The target was a dual specificity protein phosphatase from Nematocida.

Target sequence (residues cited without a prefix): MEVSCRKCRGAITGAWLEHKGCSVLISEGRVAGARMEEITSGRIYCNRCNNALGRFMWQGTKCICGTWLFPYIAIHKTAVDVIEP

Starting antibody Fv (heavy chain H: and light chain L:, each numbered sequentially): VH: EVQLVESGGGLVQPGGSLRLSCAASGFTFSNYGMTWVRQAPGKGLEWIGYISSFGDFTYYASWAKSRSTISRDTSKNTVYLQMGSLRAEDMAVYYCARQTNEIGKTMQAWGQGTTVTVSS VL: AIRMTQSPSSFSASTGDRVTITCQASESIDDLLSWYQQKPGKAPKLLIYYTSKLESGVPSRFSGSGSGTDFTLTISSLQPEDFATYYCAQVSISGGLNIVFGGGTKVEIK

Predicted structure:
């Protein structure tokens, strides 16, 4: 699965979980090609164009689909283009 | 097949320290957090602490914070537990367990444990 | 920290019996409650997560239920391989990760 910033086409590389039926892509860890604010929870930005890509919470949270995630590292599907293999 | 193999147990003196290893295979190590749990002879399970998939965060049981360190080495697919100021109550089987970001699925894979004996 | 109290601590049962084990939290908790089985000399094995979800490969005679402070593990018809010690565990992520086990329930042959 290839993921890129919708604005600038910069590569966005996460350890993507299978997480269907949700408005976000979930990563197991830090996302390459993006930066996370240096706080316990915050936003995720594209390294190239500073487009807002998603949110994170190191302390975890319950996703809108009901799944508990710890940590929570989520990229909005509307902020990226996804190419399935 | 997912495998977790603990090592480094054995006989230690009171006031001494231990350094346990948990070697992981059969999965992408850097995608998973890891947990240590112990069990004293004839007693129940006791959570020690957790380390996140890239080692960014560690969390410990309150009793363990002051004398325990959990670390990981991605190049060796290994997680470690160091504990100092050992006492008789630290005599236990020490287990490592794999966790996923889907924390509600909890500890699905466990090692077989390594035994630490504290001489009196 | 939340305390988990299991009852009974042990009991004897026969094959075919319906077995119920309880776990009580010191305060109301979310559905992050799991059950483990442990046989002598072996690592614990996950049976139930999210209070009632059966782990893959676990027989359907195992079931979990509960909410708030009171949770149960039920074995509908005890089999010879089910004589073991059972632990509940609560996972908290408020203020960081913490895991608390109950004291265990040993199921022995009558």

All structures and binding effects described here were computed, and none was measured in the laboratory.

## Step 1

The replacements H:Tyr50 to Phe, H:Asp56 to Glu and L:Leu97 to Tyr left predicted binding essentially unchanged and were not kept. H:50 and L:97 still packed against Phe70, while the longer acid preserved the salt bridge to Arg30 and reached Trp58. L:Asp30 gained a hydrogen bond to Trp68.

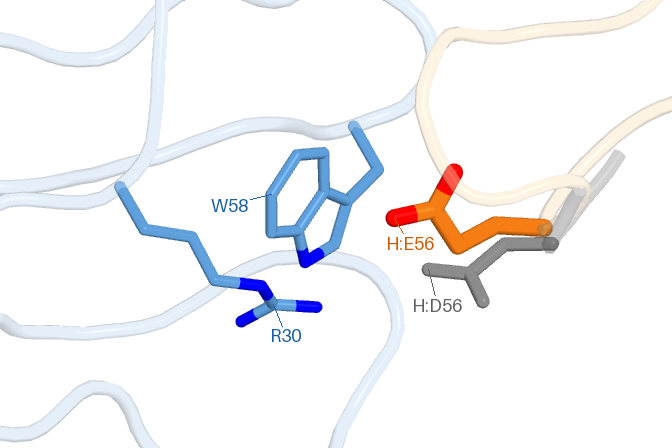
H:Asp56 to Glu beside Arg30 and Trp58, with the old side chain gray, the new one orange and target residues blue. Only one of the repeated predictions is pictured each time, with dashes for its possible hydrogen bonds; some don't hold up in repeat predictions, and the text doesn't count them.

## Step 2

H:Asn101 to Tyr, H:Glu102 to Thr and L:Gly96 to Lys together gave a poorer predicted binder. In CDR-H3, H:Asn101 had hydrogen-bonded to the backbone of Ser27, Glu28 and Pro71, and H:Glu102 had rested on Thr67 and Leu69. L:Gly96 had only grazed Phe70. The variant could not be placed reliably, leaving the cause unresolved.

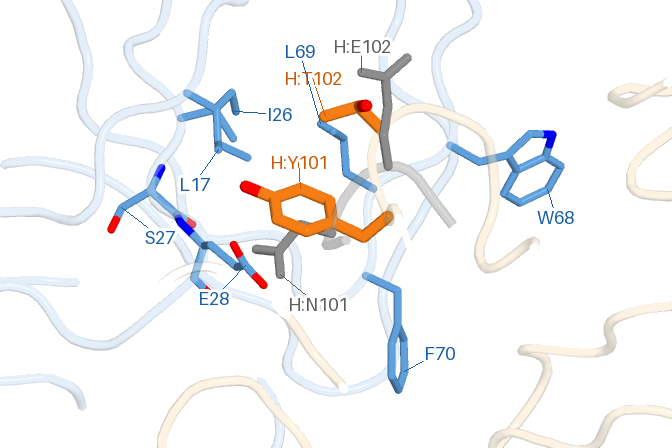
H:Asn101 to Tyr and H:Glu102 to Thr near Ser27, Glu28 and Leu69.

## Step 3

H:Lys105 to Tyr was disfavored by the calculation. This CDR-H3 lysine had no persistent target contact to lose, and the variant's placement was uncertain, so contacts offered no explanation.

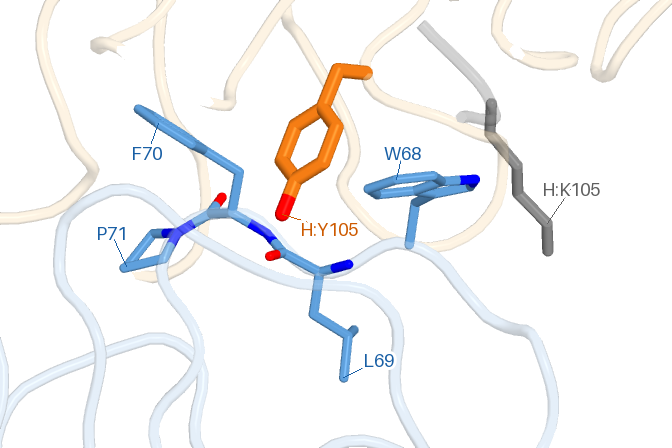
H:Lys105 to Tyr, overlaid on the earlier pose near Trp68, Leu69 and Phe70.

## Step 4

For H:Ser53 to Glu, H:Gly104 to Thr and L:Tyr50 to Ile, the predicted effect was strongly negative. The serine had hydrogen-bonded to the Glu28 backbone, the glycine had brushed Trp68, and the tyrosine had packed on Trp68 and bonded to its backbone. No dependable pose emerged. Charge repulsion from Glu28 or lost aromatic packing may have contributed.

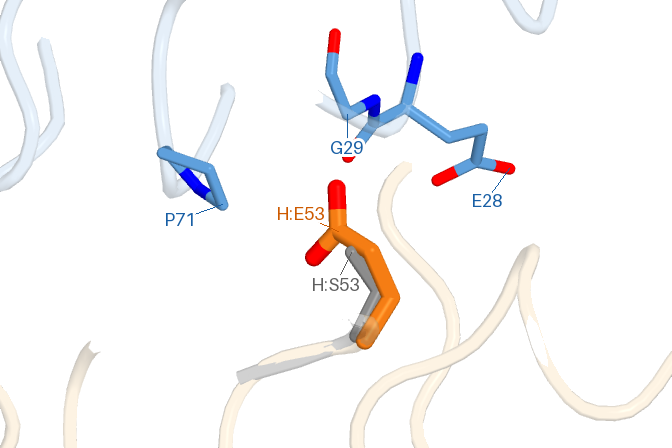
H:Ser53 to Glu, overlaid on the earlier pose near Glu28, Gly29 and Pro71.

## Step 5

The calculation disfavored L:Tyr50 to Arg, in CDR-L2, and gave no reliable binding geometry. A flexible cation was probably a poor substitute for a ring that both packed against Trp68 and hydrogen-bonded to its backbone.

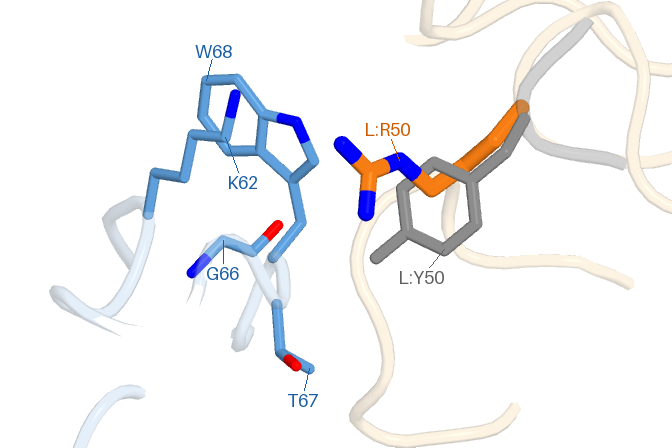
L:Tyr50 to Arg, overlaid on the earlier pose near Lys62 and Trp68.

## Step 6

H:Asp56 to Tyr, in CDR-H2, had a positive predicted effect and became the running best. The Arg30 salt bridge disappeared, the tyrosine formed no lasting contact, and H:Phe54 left Gly29. These losses did not explain the gain, but suggested that the salt bridge was dispensable.

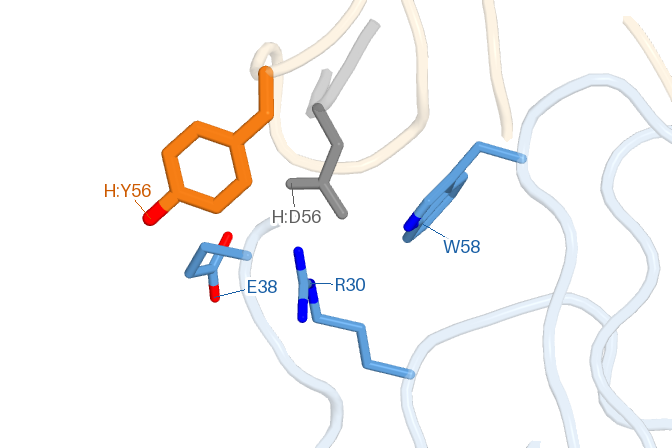
H:Asp56 to Tyr near Arg30, Glu38 and Trp58.

## Step 7

Combining H:Tyr56 to Asp, H:Asn101 to Arg and L:Ile93 to Phe produced a poorer predicted binder. H:Asn101 had by then only skimmed Trp68, Leu69 and Phe70, whereas L:Ile93 had packed on Gly60, Trp68 and Phe70. The new pose was uncertain, and reversing step 6 may itself have been costly.

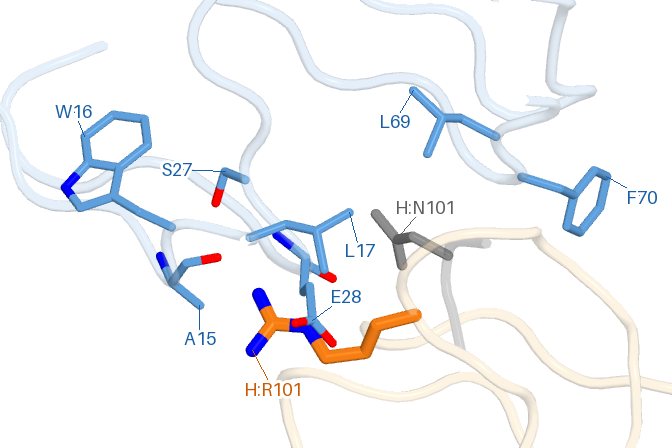
H:Asn101 to Arg, overlaid on the earlier pose near Glu28, Leu69 and Phe70.

## Step 8

H:Lys105 to Tyr, now tested alongside H:Tyr56, was strongly disfavored by the calculation. The lysine again lacked a stable contact and the variant lacked a trustworthy pose, so the loss went unexplained.

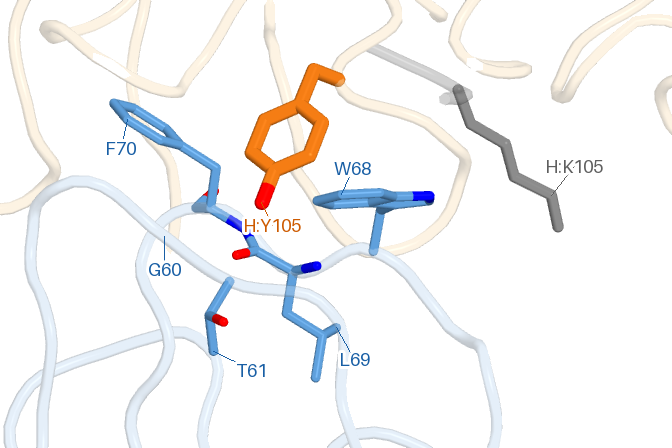
H:Lys105 to Tyr, overlaid on the earlier pose near Gly60, Trp68 and Phe70.

## Step 9

H:Tyr56 to Asp, H:Phe57 to Ile and H:Asn101 to Arg yielded a much poorer predicted binder, with no settled placement. Beyond the heavy-chain replacements shared with step 7, this removed the ring that had packed against Trp58, a possible additional cost.

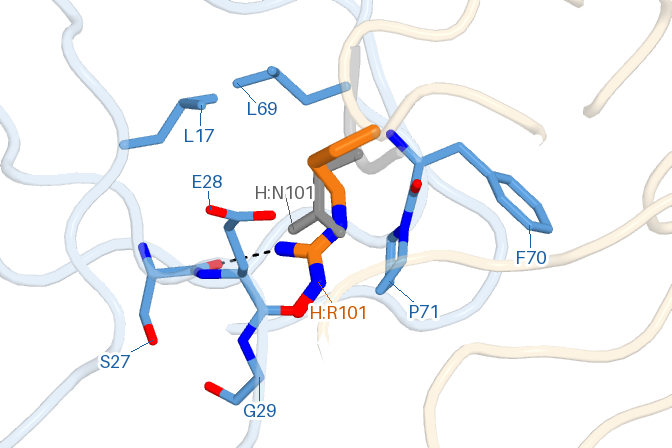
H:Asn101 to Arg near Leu17, Glu28 and Phe70.

## Step 10

L:Ile93 to Thr, in CDR-L3, was neutral in the calculation and was not retained. Threonine kept the Phe70 contact but exchanged packing on Gly60 and Trp68 for a hydrogen bond to the Gln59 backbone, apparently an even trade.

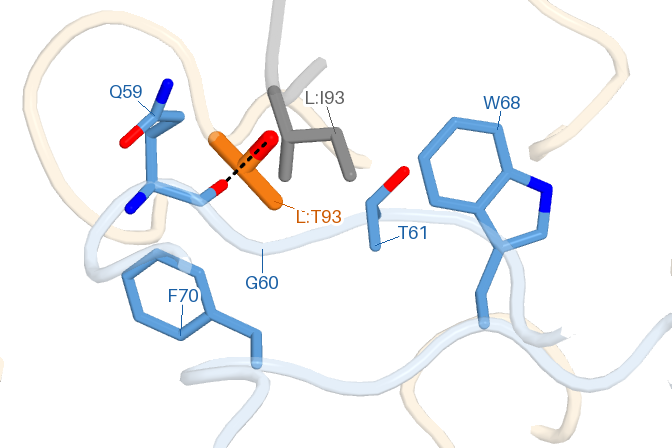
L:Ile93 to Thr near Gln59, Trp68 and Phe70.

## Step 11

The calculation favored H:Tyr32 to Gly, which joined H:Tyr56 in the running best. Neither residue touched the target consistently, but neighboring H:Asn31 gained packing on Glu18. Removing the ring may have let CDR-H1 settle differently.

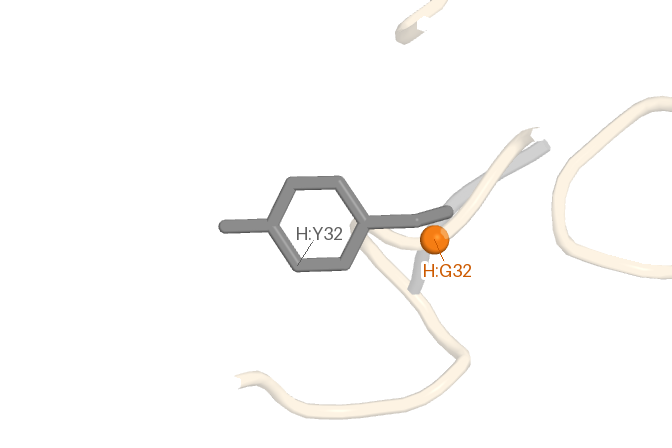
H:Tyr32 to Gly, with no target residue close enough to be drawn.

## Step 12

The predicted effect of H:Ser53 to Gln was negative. The main-chain hydrogen bond to Glu28 survived and glutamine added packing on Leu17, but H:Asn31 lost a hydrogen bond to Glu18. The longer side chain may have disturbed the fit of the adjacent loop.

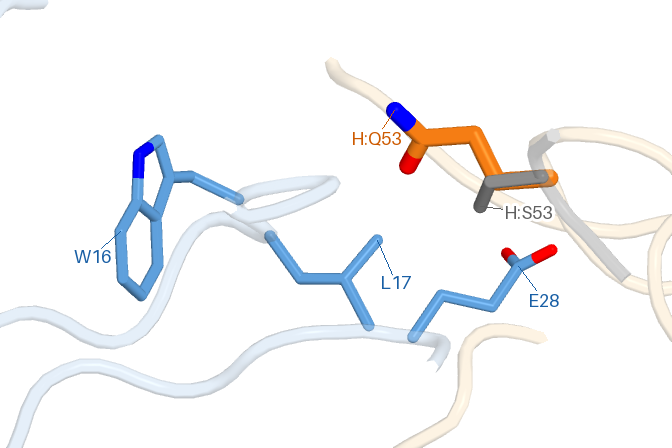
H:Ser53 to Gln near Trp16, Leu17 and Glu28.

## Step 13

H:Gly55 to Arg, H:Tyr56 to Leu and L:Leu32 to Gln were together heavily disfavored by the calculation. In the running best, the main chain at H:55 and H:56 hydrogen-bonded to Glu28, and H:Tyr56 had come to pack on Ala15, Glu28 and Gly29.

The variant shifted pose: the arginine lay against Trp58, the leucine made no consistent contact, and L:32 stayed on Trp68. H:Ser52 also released Glu28, and H:Asn31 left Glu18. New contacts, including a salt bridge from H:Arg98 to Glu28, apparently could not replace the CDR-H2 hydrogen bonds.

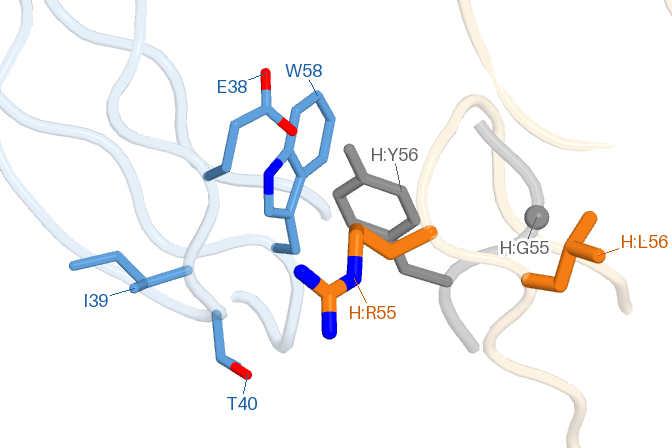
H:Gly55 to Arg and H:Tyr56 to Leu, with the old binder overlaid on the new pose near Glu38, Thr40 and Trp58.

## Step 14

H:Lys105 to Tyr, H:Met107 to Ile and L:Ile93 to Phe gave a better predicted binder, and all were carried forward. Unlike the lysine, H:Tyr105 packed on Trp68, Leu69 and Phe70 and hydrogen-bonded to the Phe70 backbone. L:Phe93 kept Trp68 and Phe70 but lost Gly60, while H:107 remained out of contact. Elsewhere, H:Thr28 replaced H:Asn31 in bonding to Glu18, and H:Ser30 replaced H:Asn101 against Leu17.

Aromatic rings plausibly suited this hydrophobic patch, although no replacement could be credited individually. Given steps 3 and 8, any benefit from H:Tyr105 probably depended on its companions or on H:Gly32.

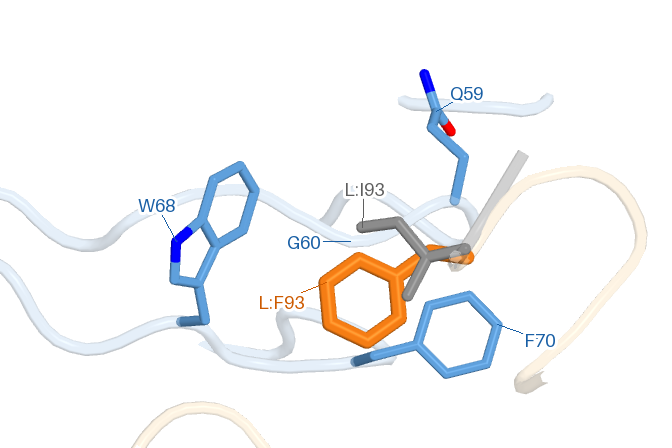
L:Ile93 to Phe near Gly60, Trp68 and Phe70.

## Step 15

With H:Tyr59 to Leu, the predicted effect was negative. Both side chains packed on Phe70, but H:Thr28 lost its bond to Glu18 and H:Ser30 left Leu17. The larger ring may have helped hold the heavy chain in position.

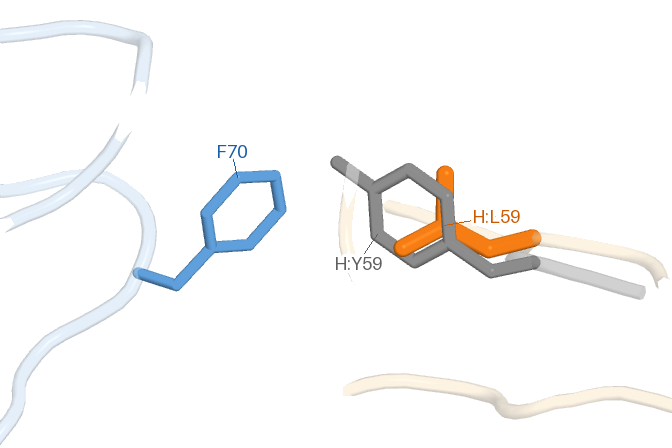
H:Tyr59 to Leu beside Phe70.

## Step 16

H:Phe54 to Leu made a far poorer predicted binder. Leucine retained packing on Ala15, Leu17 and Glu28, and the main-chain bond to Glu28, but did not reach Trp16. H:Thr28 and H:Ser30 also lost their hold on Leu17 and Glu18. This loop surface seemed to need the broad ring rather than hydrophobicity alone.

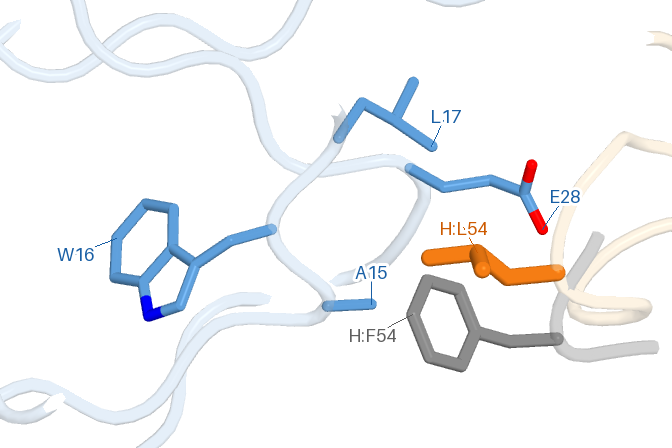
H:Phe54 to Leu near Ala15, Trp16, Leu17 and Glu28.

## Step 17

H:Asn101 to Tyr, H:Glu102 to Ser and L:Thr51 to Ile were favored by the calculation and entered the running best. H:Asn101 had packed only on Leu69, whereas tyrosine also reached Leu17 and hydrogen-bonded to the Glu18 backbone, while H:Thr28 lost its bond to Glu18. The other two positions made no sustained contact before or after.

Bridging the leucines was a plausible source of the gain, though it was not isolated. In step 2, the same tyrosine had different companions and displaced an asparagine that still made backbone hydrogen bonds.

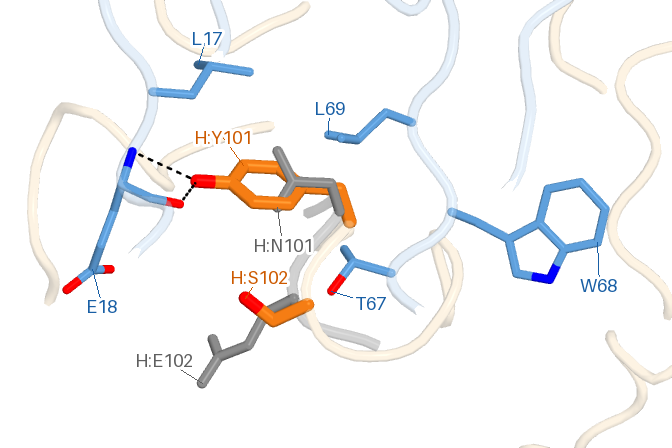
H:Asn101 to Tyr and H:Glu102 to Ser near Leu17, Glu18 and Leu69.

## Resulting design

The step 17 variant was the best overall, combining the replacements of steps 6, 11, 14 and 17. It was a far better predicted binder than the starting antibody, with a confidently modelled interface.

Final sequence: VH: EVQLVESGGGLVQPGGSLRLSCAASGFTFSNGGMTWVRQAPGKGLEWIGYISSFGYFTYYASWAKSRSTISRDTSKNTVYLQMGSLRAEDMAVYYCARQTYSIGYTIQAWGQGTTVTVSS VL: AIRMTQSPSSFSASTGDRVTITCQASESIDDLLSWYQQKPGKAPKLLIYYISKLESGVPSRFSGSGSGTDFTLTISSLQPEDFATYYCAQVSFSGGLNIVFGGGTKVEIK

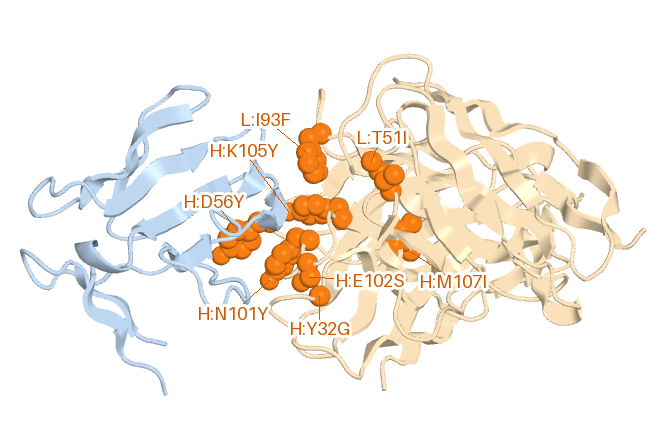
The final complex, with the target pale blue, the binder pale orange and side chains differing from the start as orange spheres.

The predictions favored aromatic and hydrophobic cover over the target's Trp68, Leu69 and Phe70. L:Tyr50, L:Leu32 and L:Phe93 met Trp68, with L:Asp31 hydrogen-bonding to it and forming a salt bridge with Lys62. H:Tyr59, H:Tyr105, L:Phe93 and L:Leu97 surrounded Phe70, and H:Tyr101 linked Leu69 to Leu17.

At Glu28, they favored hydrogen bonds from H:Ser52 and the main chain of H:53 to H:56, with small residues at H:53 and H:55. Rings flanked this site: H:Phe54 on Ala15 to Leu17, H:Tyr56 on Ala15 and Gly29, and H:Phe57 on Trp58 and Pro71. Glycine was preferred to tyrosine at H:32, and the Arg30 salt bridge was unnecessary.

The calculations argued against leucine at H:54 or H:59, glutamine at H:53 and arginine at L:50. Arginine at H:55 or H:101 appeared only in disfavored combinations, and tyrosine at H:101 or H:105 was favored only together with other replacements.